The difficulty at this site is that grease and charge sit side by side. One face of a helix offers a few hydrophobic side chains broken up by acidic ones, and a neighbouring strand adds a small greasy patch of its own. A binder has to bury enough nonpolar surface to hold on while still giving the acids something to pair with. The target is the N-terminal hotdog domain of an acyl-ACP thioesterase from Bacteroidota, a family of enzymes that release fatty acids from their carrier protein. The binder is a nanobody. Nothing here has been tested at the bench: the structures and the effects on binding alike are a model's predictions.

Target sequence: MQYIHTIEIKVTAEHLDHNNHVNNVQFVHWVEQAAAEHWDILKVETPYENDYWIMYDHHIQYKKQVFLGDTIIVKTYPEAPEGVKQPRKVEFYVNDQLMVDSRTLWVLCDSETNKVRRLGADWLARYGF

Starting nanobody: QVQLVESGGGLVQPRGSLRLSCAASGFTFPIRYMSWYRQAPGKEREMVSTIFILSGLINYSDSVKGRFTISRDNAKNTVYLHMNSLKPEDTAVYYCNARDPRLSPWGQGTQVTVSS

Backbone model:
């Protein structure tokens, strides 16, 4: 696994639910944002620059609560592809403890045809697949 | 509708410095990244620098590495390009863009001219 995108997020009051924990929906938003940013960084000057991803599947575990003032370290990385489906991990850490663990499956679509597209072998080899 | 407005261009002597600003207004969607581009007369528009909003990661083109610095003022939703050690070949119209035509169409840009 050669490429991990790391993001630091400080928890503020706007992230909380009425029980004073980070809202479960907020984590889903961060999963999408982290995945999108990692792709935006990687796609520049590739044949895929104008293609778009559709989320096929999302499994998320809320292992521990996160609170106001916590600093979250988000780590996101792709896993080995499953045919045309591209798995991605998004992991949320506070003080090196895994608080929320997410795995998504994505499908890449050609923006002109709207048909499913496979990443090329050169691209996949850069990630050790 | 999103508007990106460039400013801060001007005439400067070689090895001089200049700071460009890119101010965003009218956003109804989050900006995920912002880029500076430039276009010299008779040349295609080329990427200069990009800042990714969530992580703060920054990329520079090889032609400006070590001379230009991109930064963001989160409070003002403004991105800056600090240009140092300017050369005549940096003369161009400079544009900022979010690389999503639906969110941030091209503006008029700001002219930077480095005298010889």
């Amino acid at each position: 696994m050669q490429y991990i995108h790391t993001i630091e997020i400080k928890v503020t009051a706007e992230h909380l639910d009425h029980n004073n924990h980070v809202n479960n929906v907020q984590f889903v938003h961060w999963v999408e944002q982290a995945a999108a940013e990692h792709w935006d960084i990687l796609k520049v000057e590739t044949p895929y620059e104008n293609d778009y991803w559709i989320m096929y599947d999302h499994h998320i575990q809320y292992k521990k609560q996160v609170f106001l003032g916590d600093t979250i370290i988000v780590k996101t990385y792709p896993e080995a592809p499953e045919g045309v489906k591209q798995p991605r991990k998004v992991e949320f850490y506070v003080n090196d403890q895994l608080m929320v663990d997410s795995r998504t499956l994505w499908v890449l679509c050609d923006s002109e045809t709207n048909k499913v597209r496979r990443l090329g072998a050169d691209w996949l080899a850069r990630y050790g697949f | 509708q999103v508007q990106l407005v460039e400013s801060g261009g001007g005439l400067v002597q070689p090895r001089g410095s200049l700071r460009l600003s890119c101010a965003a207004s009218g956003f109804t969607f989050p900006i995920r990244y912002m880029s500076w581009y430039r276009q010299a007369p008779g040349k295609e528009r080329e990427m200069v620098s990009t800042i990714f909003i969530l992580s703060g990661l920054i990329n520079y083109s090889d032609s400006v590495k070590g001379r230009f610095t991109i930064s963001r003022d989160n409070a003002k939703n403004t991105v800056y390009l600090h240009m140092n050690s300017l050369k005549p070949e940096d003369t161009a119209v400079y544009y900022c863009n979010a690389r999503d035509p639906r969110l941030s169409p091209w503006g008029q840009g700001t002219q930077v001219t480095v005298s010889s």

Residues are numbered sequentially along each chain, not by an antibody scheme. In the starting model, CDR2 does most of the work. Binder Phe52 lies against target Glu37, Asp40 and Ile41, Leu54 reaches Ile7 and Gln33, and Ser55 hydrogen-bonds to Glu37. From CDR1, Arg32 forms a salt bridge with Asp40 and Tyr33 packs on the same residue. In CDR3, Arg99 pairs with Glu49.

## L54F

Leu54 sits in CDR2, touching target Ile7 and Gln33, while its backbone hydrogen-bonds to Glu37. This mutant puts a phenylalanine there. The change is predicted to be stabilizing for binding, so it is kept and joins the parent. Phe54 holds the old contacts and the backbone hydrogen bond, and adds Ile9, Trp30 and Ala34. The likely reason is that a larger, aromatic side chain covers more of this mostly nonpolar patch.

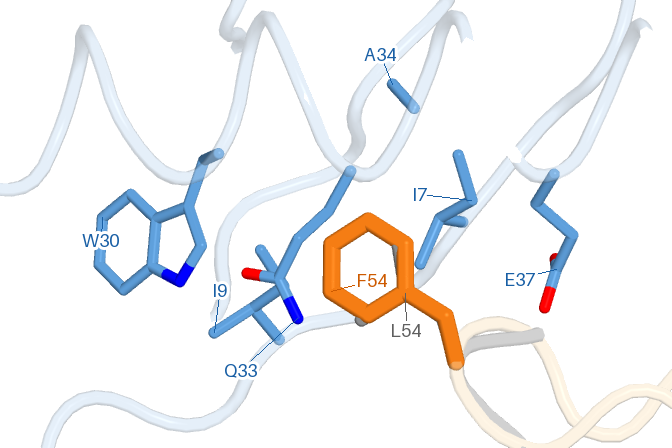
Close-up of L54F, with the old side chain in gray, the new one in orange and target residues Ile7, Ile9, Trp30, Gln33, Ala34 and Glu37 in blue. Throughout, dashed lines are the polar contacts of just the one model drawn; the text follows the consensus of the predictions, so the two can differ.

## S55M

Next door, Ser55 now packs on target Ile7 and hydrogen-bonds to Glu37 through both its backbone and its side chain. The change replaces it with methionine. The predicted call is worse, by a wide margin, and the parent keeps its serine. The model does not settle on a reliable placement for this mutant, so its contacts cannot be read. Methionine is much bulkier than serine and cannot replace the side-chain hydrogen bond, and either could plausibly hurt.

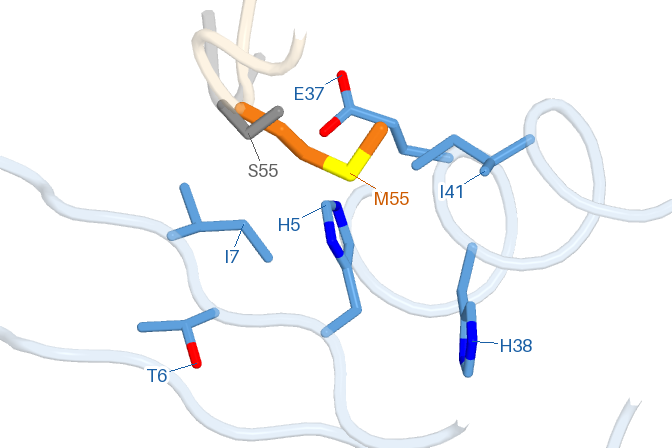
Close-up of S55M, laid onto the earlier design's pose, with target residues His5, Thr6, Ile7, Glu37, His38 and Ile41.

## L57Y/N59I

Two CDR2 positions change together. Leu57 packs on target Ile41, and Asn59 has no lasting contact with the target. The double mutant is predicted to engage the target more strongly than the parent, and both changes are carried forward. Tyr57 keeps Ile41 and adds His5. Ile59 packs on Val44 and Glu45, while binder Tyr33 and Phe52 also reach Val44. The extra nonpolar contact around Val44 probably helps, but the pair was made together, so the credit cannot be divided.

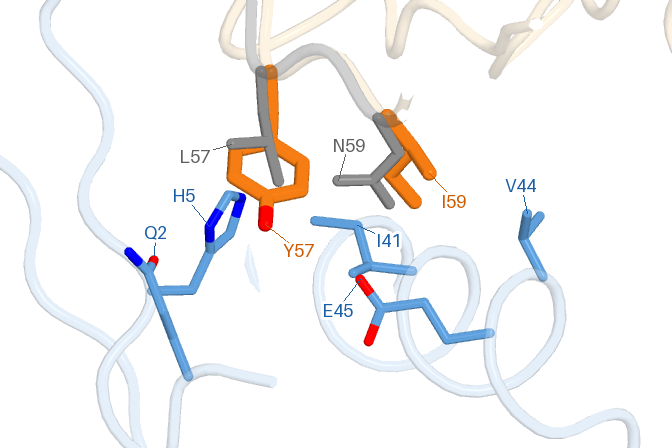
Close-up of L57Y and N59I, with target residues Gln2, His5, Ile41, Val44 and Glu45.

## F52V

Phe52 is near the middle of the CDR2 contact, against target Glu37, Asp40, Ile41 and now Val44. Here it becomes valine. The change is predicted to be strongly destabilizing for binding, and the parent stands. No trustworthy pose emerges, so there are no new contacts to compare. Valine is far smaller and has no ring, and it probably cannot fill the space that phenylalanine occupies.

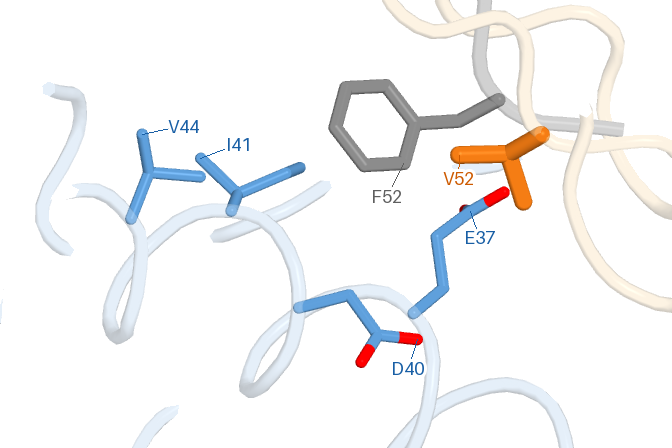
Close-up of F52V, with target residues Glu37, Asp40, Ile41 and Val44.

## S55T

Position 55 changes again, this time to threonine, which keeps the hydroxyl and adds a methyl group. The serine it replaces touches target Ile7 and makes two kinds of hydrogen bond to Glu37. The predicted call is much worse, and the parent is unchanged. Yet Thr55 retains the Ile7 contact and both hydrogen bonds, and even packs on Glu37. The only listed loss is Ile59's contact with Glu45. The contacts do not account for so large a drop; a tight fit around this position is one possibility.

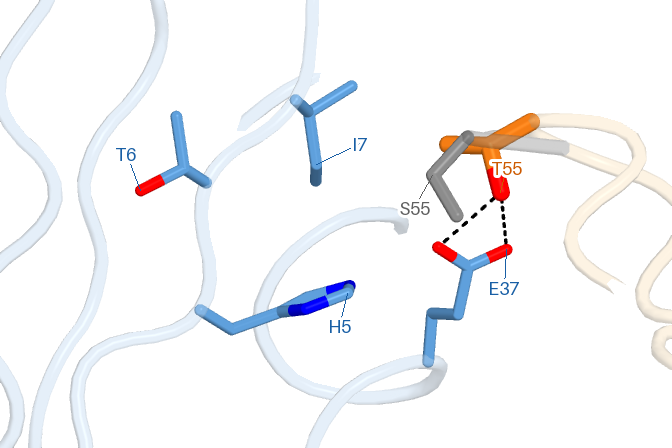
Close-up of S55T, with target residues His5, Thr6, Ile7 and Glu37.

## F54Y/I59V

This mutant alters both hydrophobic residues gained so far in CDR2. Phe54 covers target Ile7, Ile9, Trp30, Gln33 and Ala34, and Ile59 packs on Val44 and Glu45. They become tyrosine and valine. The pair is predicted to engage the target less strongly than the parent, which is retained. Tyr54 gains a hydrogen bond to Gln33 and a contact with Glu37, but loses Ile9, Trp30 and Ala34. Val59 keeps both of its contacts. A polar hydroxyl may suit the greasy patch poorly, though the two changes are not separated.

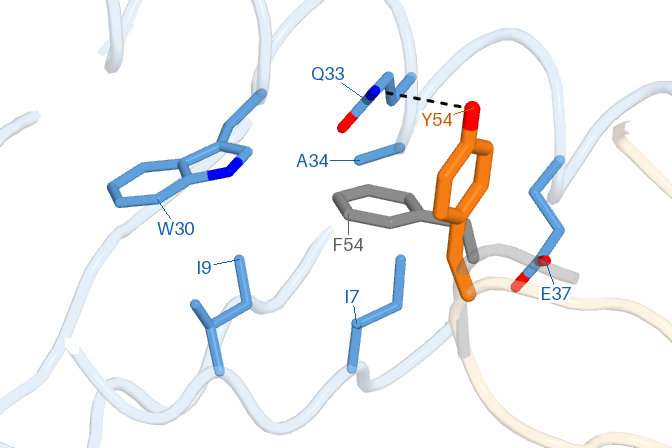
Close-up of F54Y, with target residues Ile7, Ile9, Trp30, Gln33, Ala34 and Glu37.

## F52L/F54L

Both CDR2 phenylalanines become leucine at once. Phe52 lies along the target helix from Glu37 to Val44, and Phe54 covers the patch around Ile7, Ile9 and Trp30. The double mutant is predicted to be strongly destabilizing for binding, and the parent holds. The model gives no dependable position for either leucine. Losing two aromatic rings together likely strips away much of the buried surface, but this mutant alone cannot say which loss matters more.

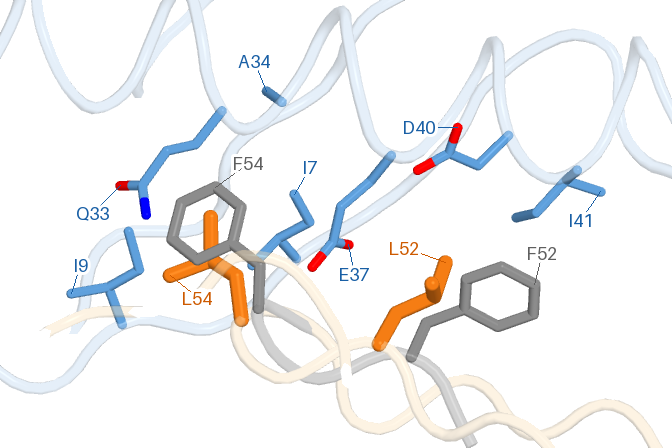
Close-up of F54L and F52L, with target residues Ile7, Ile9, Gln33, Ala34, Glu37, Asp40 and Ile41.

## S55N

Ser55, with its Ile7 contact and its hydrogen bonds to target Glu37, is now swapped for asparagine, a larger polar residue. The predicted call is worse, again by a wide margin, so serine remains in the parent. The pose is too uncertain to show what Asn55 touches. Asparagine can still hydrogen-bond, so polarity alone does not seem to be enough here; its extra size is the likelier problem.

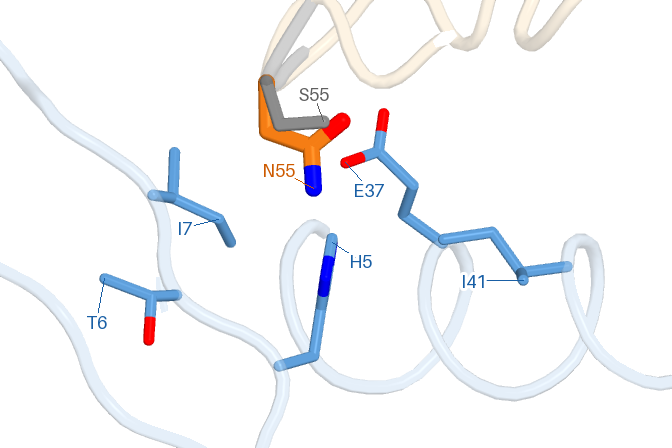
Close-up of S55N, laid onto the earlier design's pose, with target residues His5, Thr6, Ile7, Glu37 and Ile41.

## F52L

This mutant makes the leucine change at position 52 by itself, leaving Phe54 in place. The parent's Phe52 contacts target Glu37, Asp40, Ile41 and Val44. The mutant is predicted to engage the target far less strongly than the parent, which carries on unaltered. Leu52 keeps Glu37 and Ile41 but loses Asp40 and Val44, and binder Tyr33 also lets go of Val44. Leucine is greasy enough, so the missing ring and its reach probably matter most.

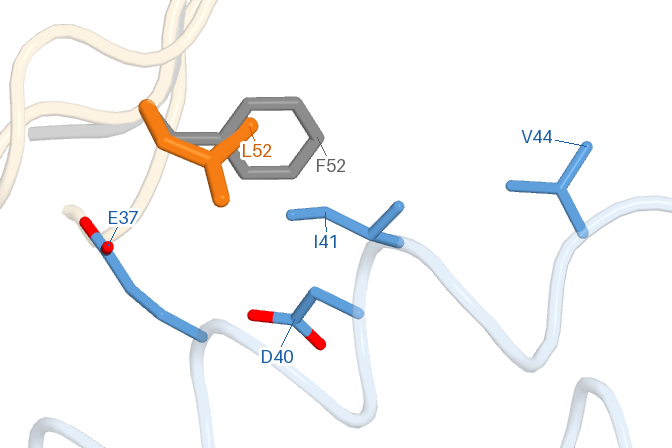
Close-up of F52L, with target residues Glu37, Asp40, Ile41 and Val44.

## R32I

Attention moves to CDR1, where Arg32 forms a salt bridge with target Asp40. The change puts isoleucine in its place. It is predicted to be strongly destabilizing for binding, and the parent keeps arginine. Ile32 makes only marginal contact with Glu37 and Asp40. The simplest reading is that a positive charge is lost beside two acids, and a nonpolar side chain offers them nothing in return.

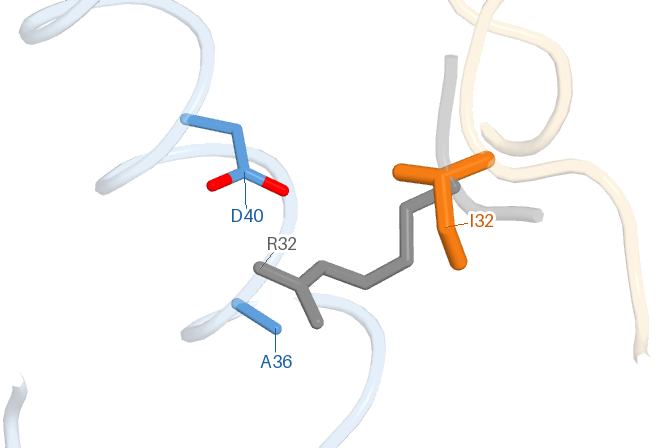
Close-up of R32I, with target residues Ala36 and Asp40.

## Y57F/I59N

Two CDR2 positions change together once more. Tyr57 packs on target His5 and Ile41, and Ile59 on Val44 and Glu45. Tyrosine becomes phenylalanine, and isoleucine returns to the original asparagine. The predicted call is worse, and the parent stays. Phe57 keeps Ile41 but loses His5, Asn59 has no lasting contact, and Tyr33 loses Val44. Binder Arg99 regains its salt bridge with Glu49, evidently without making up the difference. Less nonpolar contact at position 59 is a plausible cause, but the loss of the tyrosine hydroxyl may contribute.

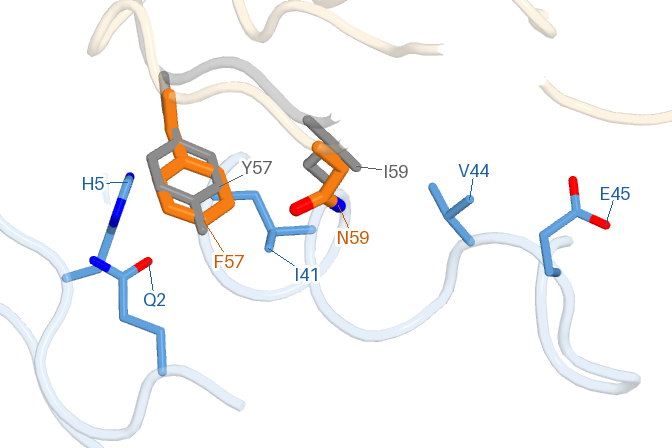
Close-up of Y57F and I59N, with target residues Gln2, His5, Ile41, Val44 and Glu45.

## R32S

Arg32, the CDR1 partner of target Asp40, is replaced by serine, which is small and polar but uncharged. The mutant is predicted to engage the target less strongly than the parent, so arginine stays. Ser32 only grazes Glu37 and Asp40, and the salt bridge is gone. The drop is not as large as the one predicted for isoleucine. Both results fit a need for positive charge here, with a greasy replacement perhaps tolerated less well than a polar one.

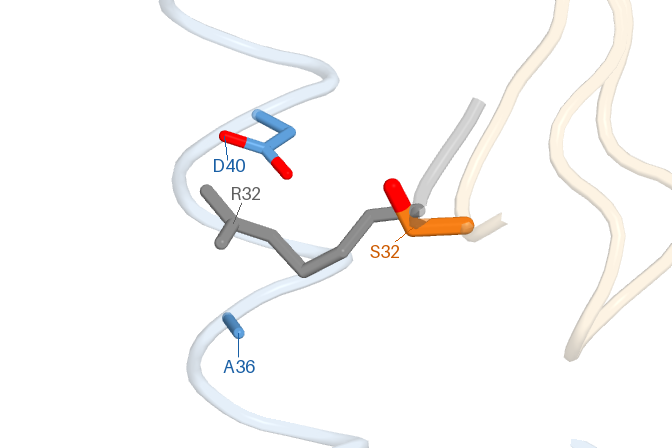
Close-up of R32S, with target residues Ala36 and Asp40.

## F54L/R102Y

Phe54 goes back to the leucine of the starting design, and in CDR3 Arg102, which has no lasting target contact, becomes tyrosine. The double mutant is predicted to be neutral for binding, and the parent is left as it is. Leu54 keeps Ile7, Gln33 and the backbone hydrogen bond to Glu37, but gives up Ile9, Trp30 and Ala34. Tyr102 touches nothing steadily. Tyrosine may offset the loss at 54, or phenylalanine may matter less in this parent than it did at first; the contacts do not decide.

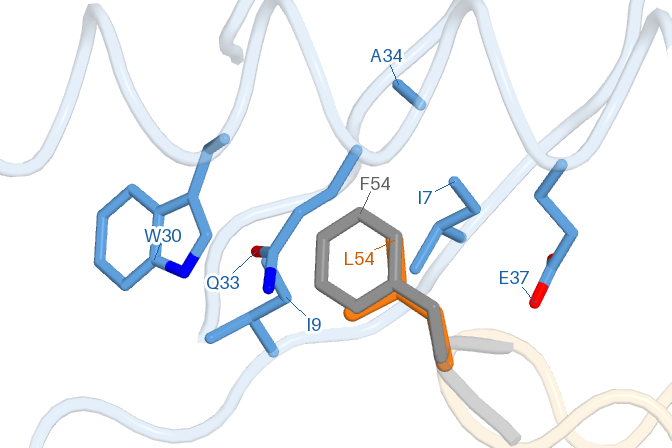
Close-up of F54L, with target residues Ile7, Ile9, Trp30, Gln33, Ala34 and Glu37.

## F52V/Y57N

Valine returns at position 52, now with asparagine at 57. The parent's Phe52 covers target Glu37, Asp40, Ile41 and Val44, while Tyr57 packs on His5 and Ile41. The predicted call is much worse, and neither change is adopted. The model finds no reliable arrangement for either residue. F52V alone is already predicted to be this damaging in kind, so the loss of the ring at 52 is probably enough to explain the result. What Y57N adds remains unknown.

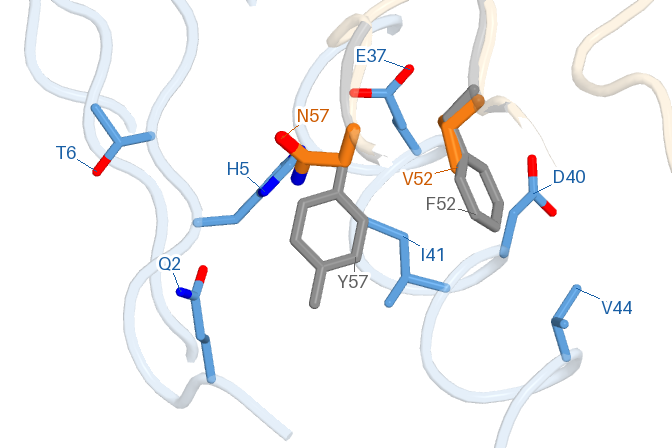
Close-up of F52V and Y57N, laid onto the earlier design's pose, with target residues Gln2, His5, Thr6, Glu37, Asp40, Ile41 and Val44.

## F54H

Phe54, spread over target Ile7, Ile9, Trp30, Gln33 and Ala34, becomes histidine, which is also aromatic but smaller and polar. The mutant is predicted to engage the target far less strongly than the parent, and phenylalanine stays. His54 has only a faint contact with Gln33, and the backbone hydrogen bond to Glu37 disappears. An aromatic ring is evidently not sufficient; a polar one probably pays too much to sit on a greasy surface.

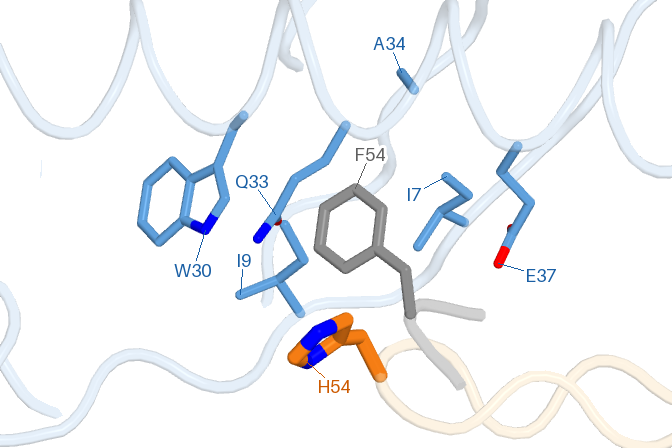
Close-up of F54H, with target residues Ile7, Ile9, Trp30, Gln33, Ala34 and Glu37.

## F52W

At position 52 phenylalanine gives way to tryptophan, a larger aromatic. The parent's ring touches target Glu37, Asp40, Ile41 and Val44. The change is predicted to be strongly destabilizing for binding, and the parent is kept. Trp52 holds on to all of these but Val44. Around it, Tyr33 also loses Val44, Ile59 loses both Val44 and Glu45, and Arg32 comes near the like-charged Lys43. The bigger side chain probably does not fit without disturbing its neighbours.

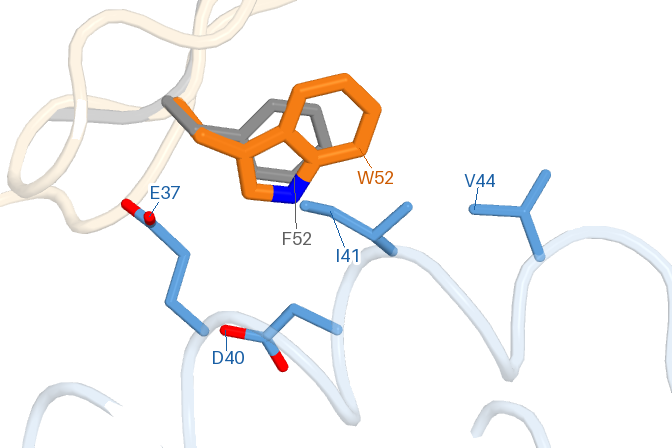
Close-up of F52W, with target residues Glu37, Asp40, Ile41 and Val44.

## S104N

Ser104 lies in CDR3 and makes no steady contact with the target. Here it becomes asparagine. The predicted call is better, and the change is carried into the design. Asn104 does not touch the target steadily either, and Ile59 even loses its contact with Val44. Nothing in the contacts explains the gain. An indirect effect within the binder is possible, but that is a guess.

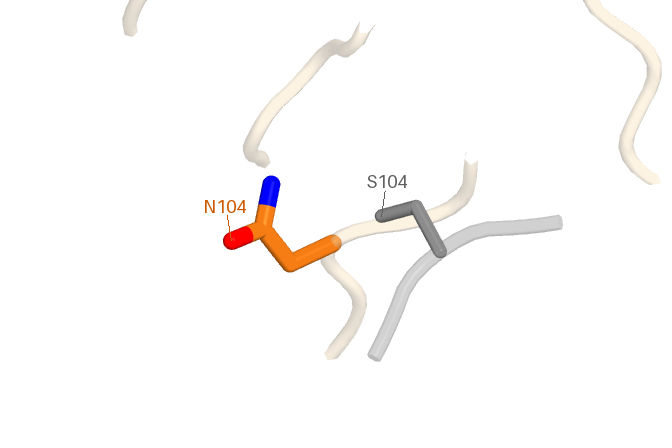
Close-up of S104N, with no target residue close enough to be drawn.

## The design that results

The best design combines L54F, L57Y, N59I and S104N, and its predicted binding is far better than that of the starting nanobody. Its modelled interface is a confident one.

Final nanobody: QVQLVESGGGLVQPRGSLRLSCAASGFTFPIRYMSWYRQAPGKEREMVSTIFIFSGYIIYSDSVKGRFTISRDNAKNTVYLHMNSLKPEDTAVYYCNARDPRLNPWGQGTQVTVSS

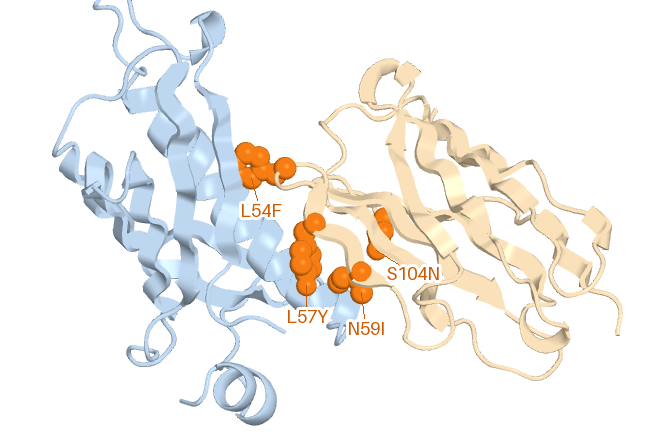
The whole final complex, with the target in pale blue, the binder in pale orange and the side chains that differ from the start as orange spheres.

## What this target wants from a binder

The predictions favor a CDR2 that lays nonpolar side chains along the helix and strand, with a positive charge from CDR1 beside them. Position 52 is the most demanding about shape: it wants phenylalanine, since valine and leucine are too small and tryptophan appears too large. Position 54 favors a nonpolar side chain over Ile7, Ile9 and Trp30. Phenylalanine beats leucine in the starting design, though leucine paired with R102Y comes out even later. Histidine does badly there, and tyrosine, tried only alongside I59V, also falls short.

Position 55 should stay serine. Methionine, threonine and asparagine are all bigger and all predicted to be much worse, even when the hydrogen bonds to Glu37 survive. Position 32 needs a positive charge facing Asp40; an uncharged residue costs binding in the model, and a greasy one costs more.

Tyrosine at 57 with isoleucine at 59 is a favorable pair, extending contact towards Ile41, Val44 and Glu45. Those positions always changed together or with others, so their separate shares are unknown. Tyr33 supports the same region but was never varied. Finally, S104N is a reminder that a predicted gain can come from a residue outside the contact, and that such a gain should be held more loosely than one the interface explains.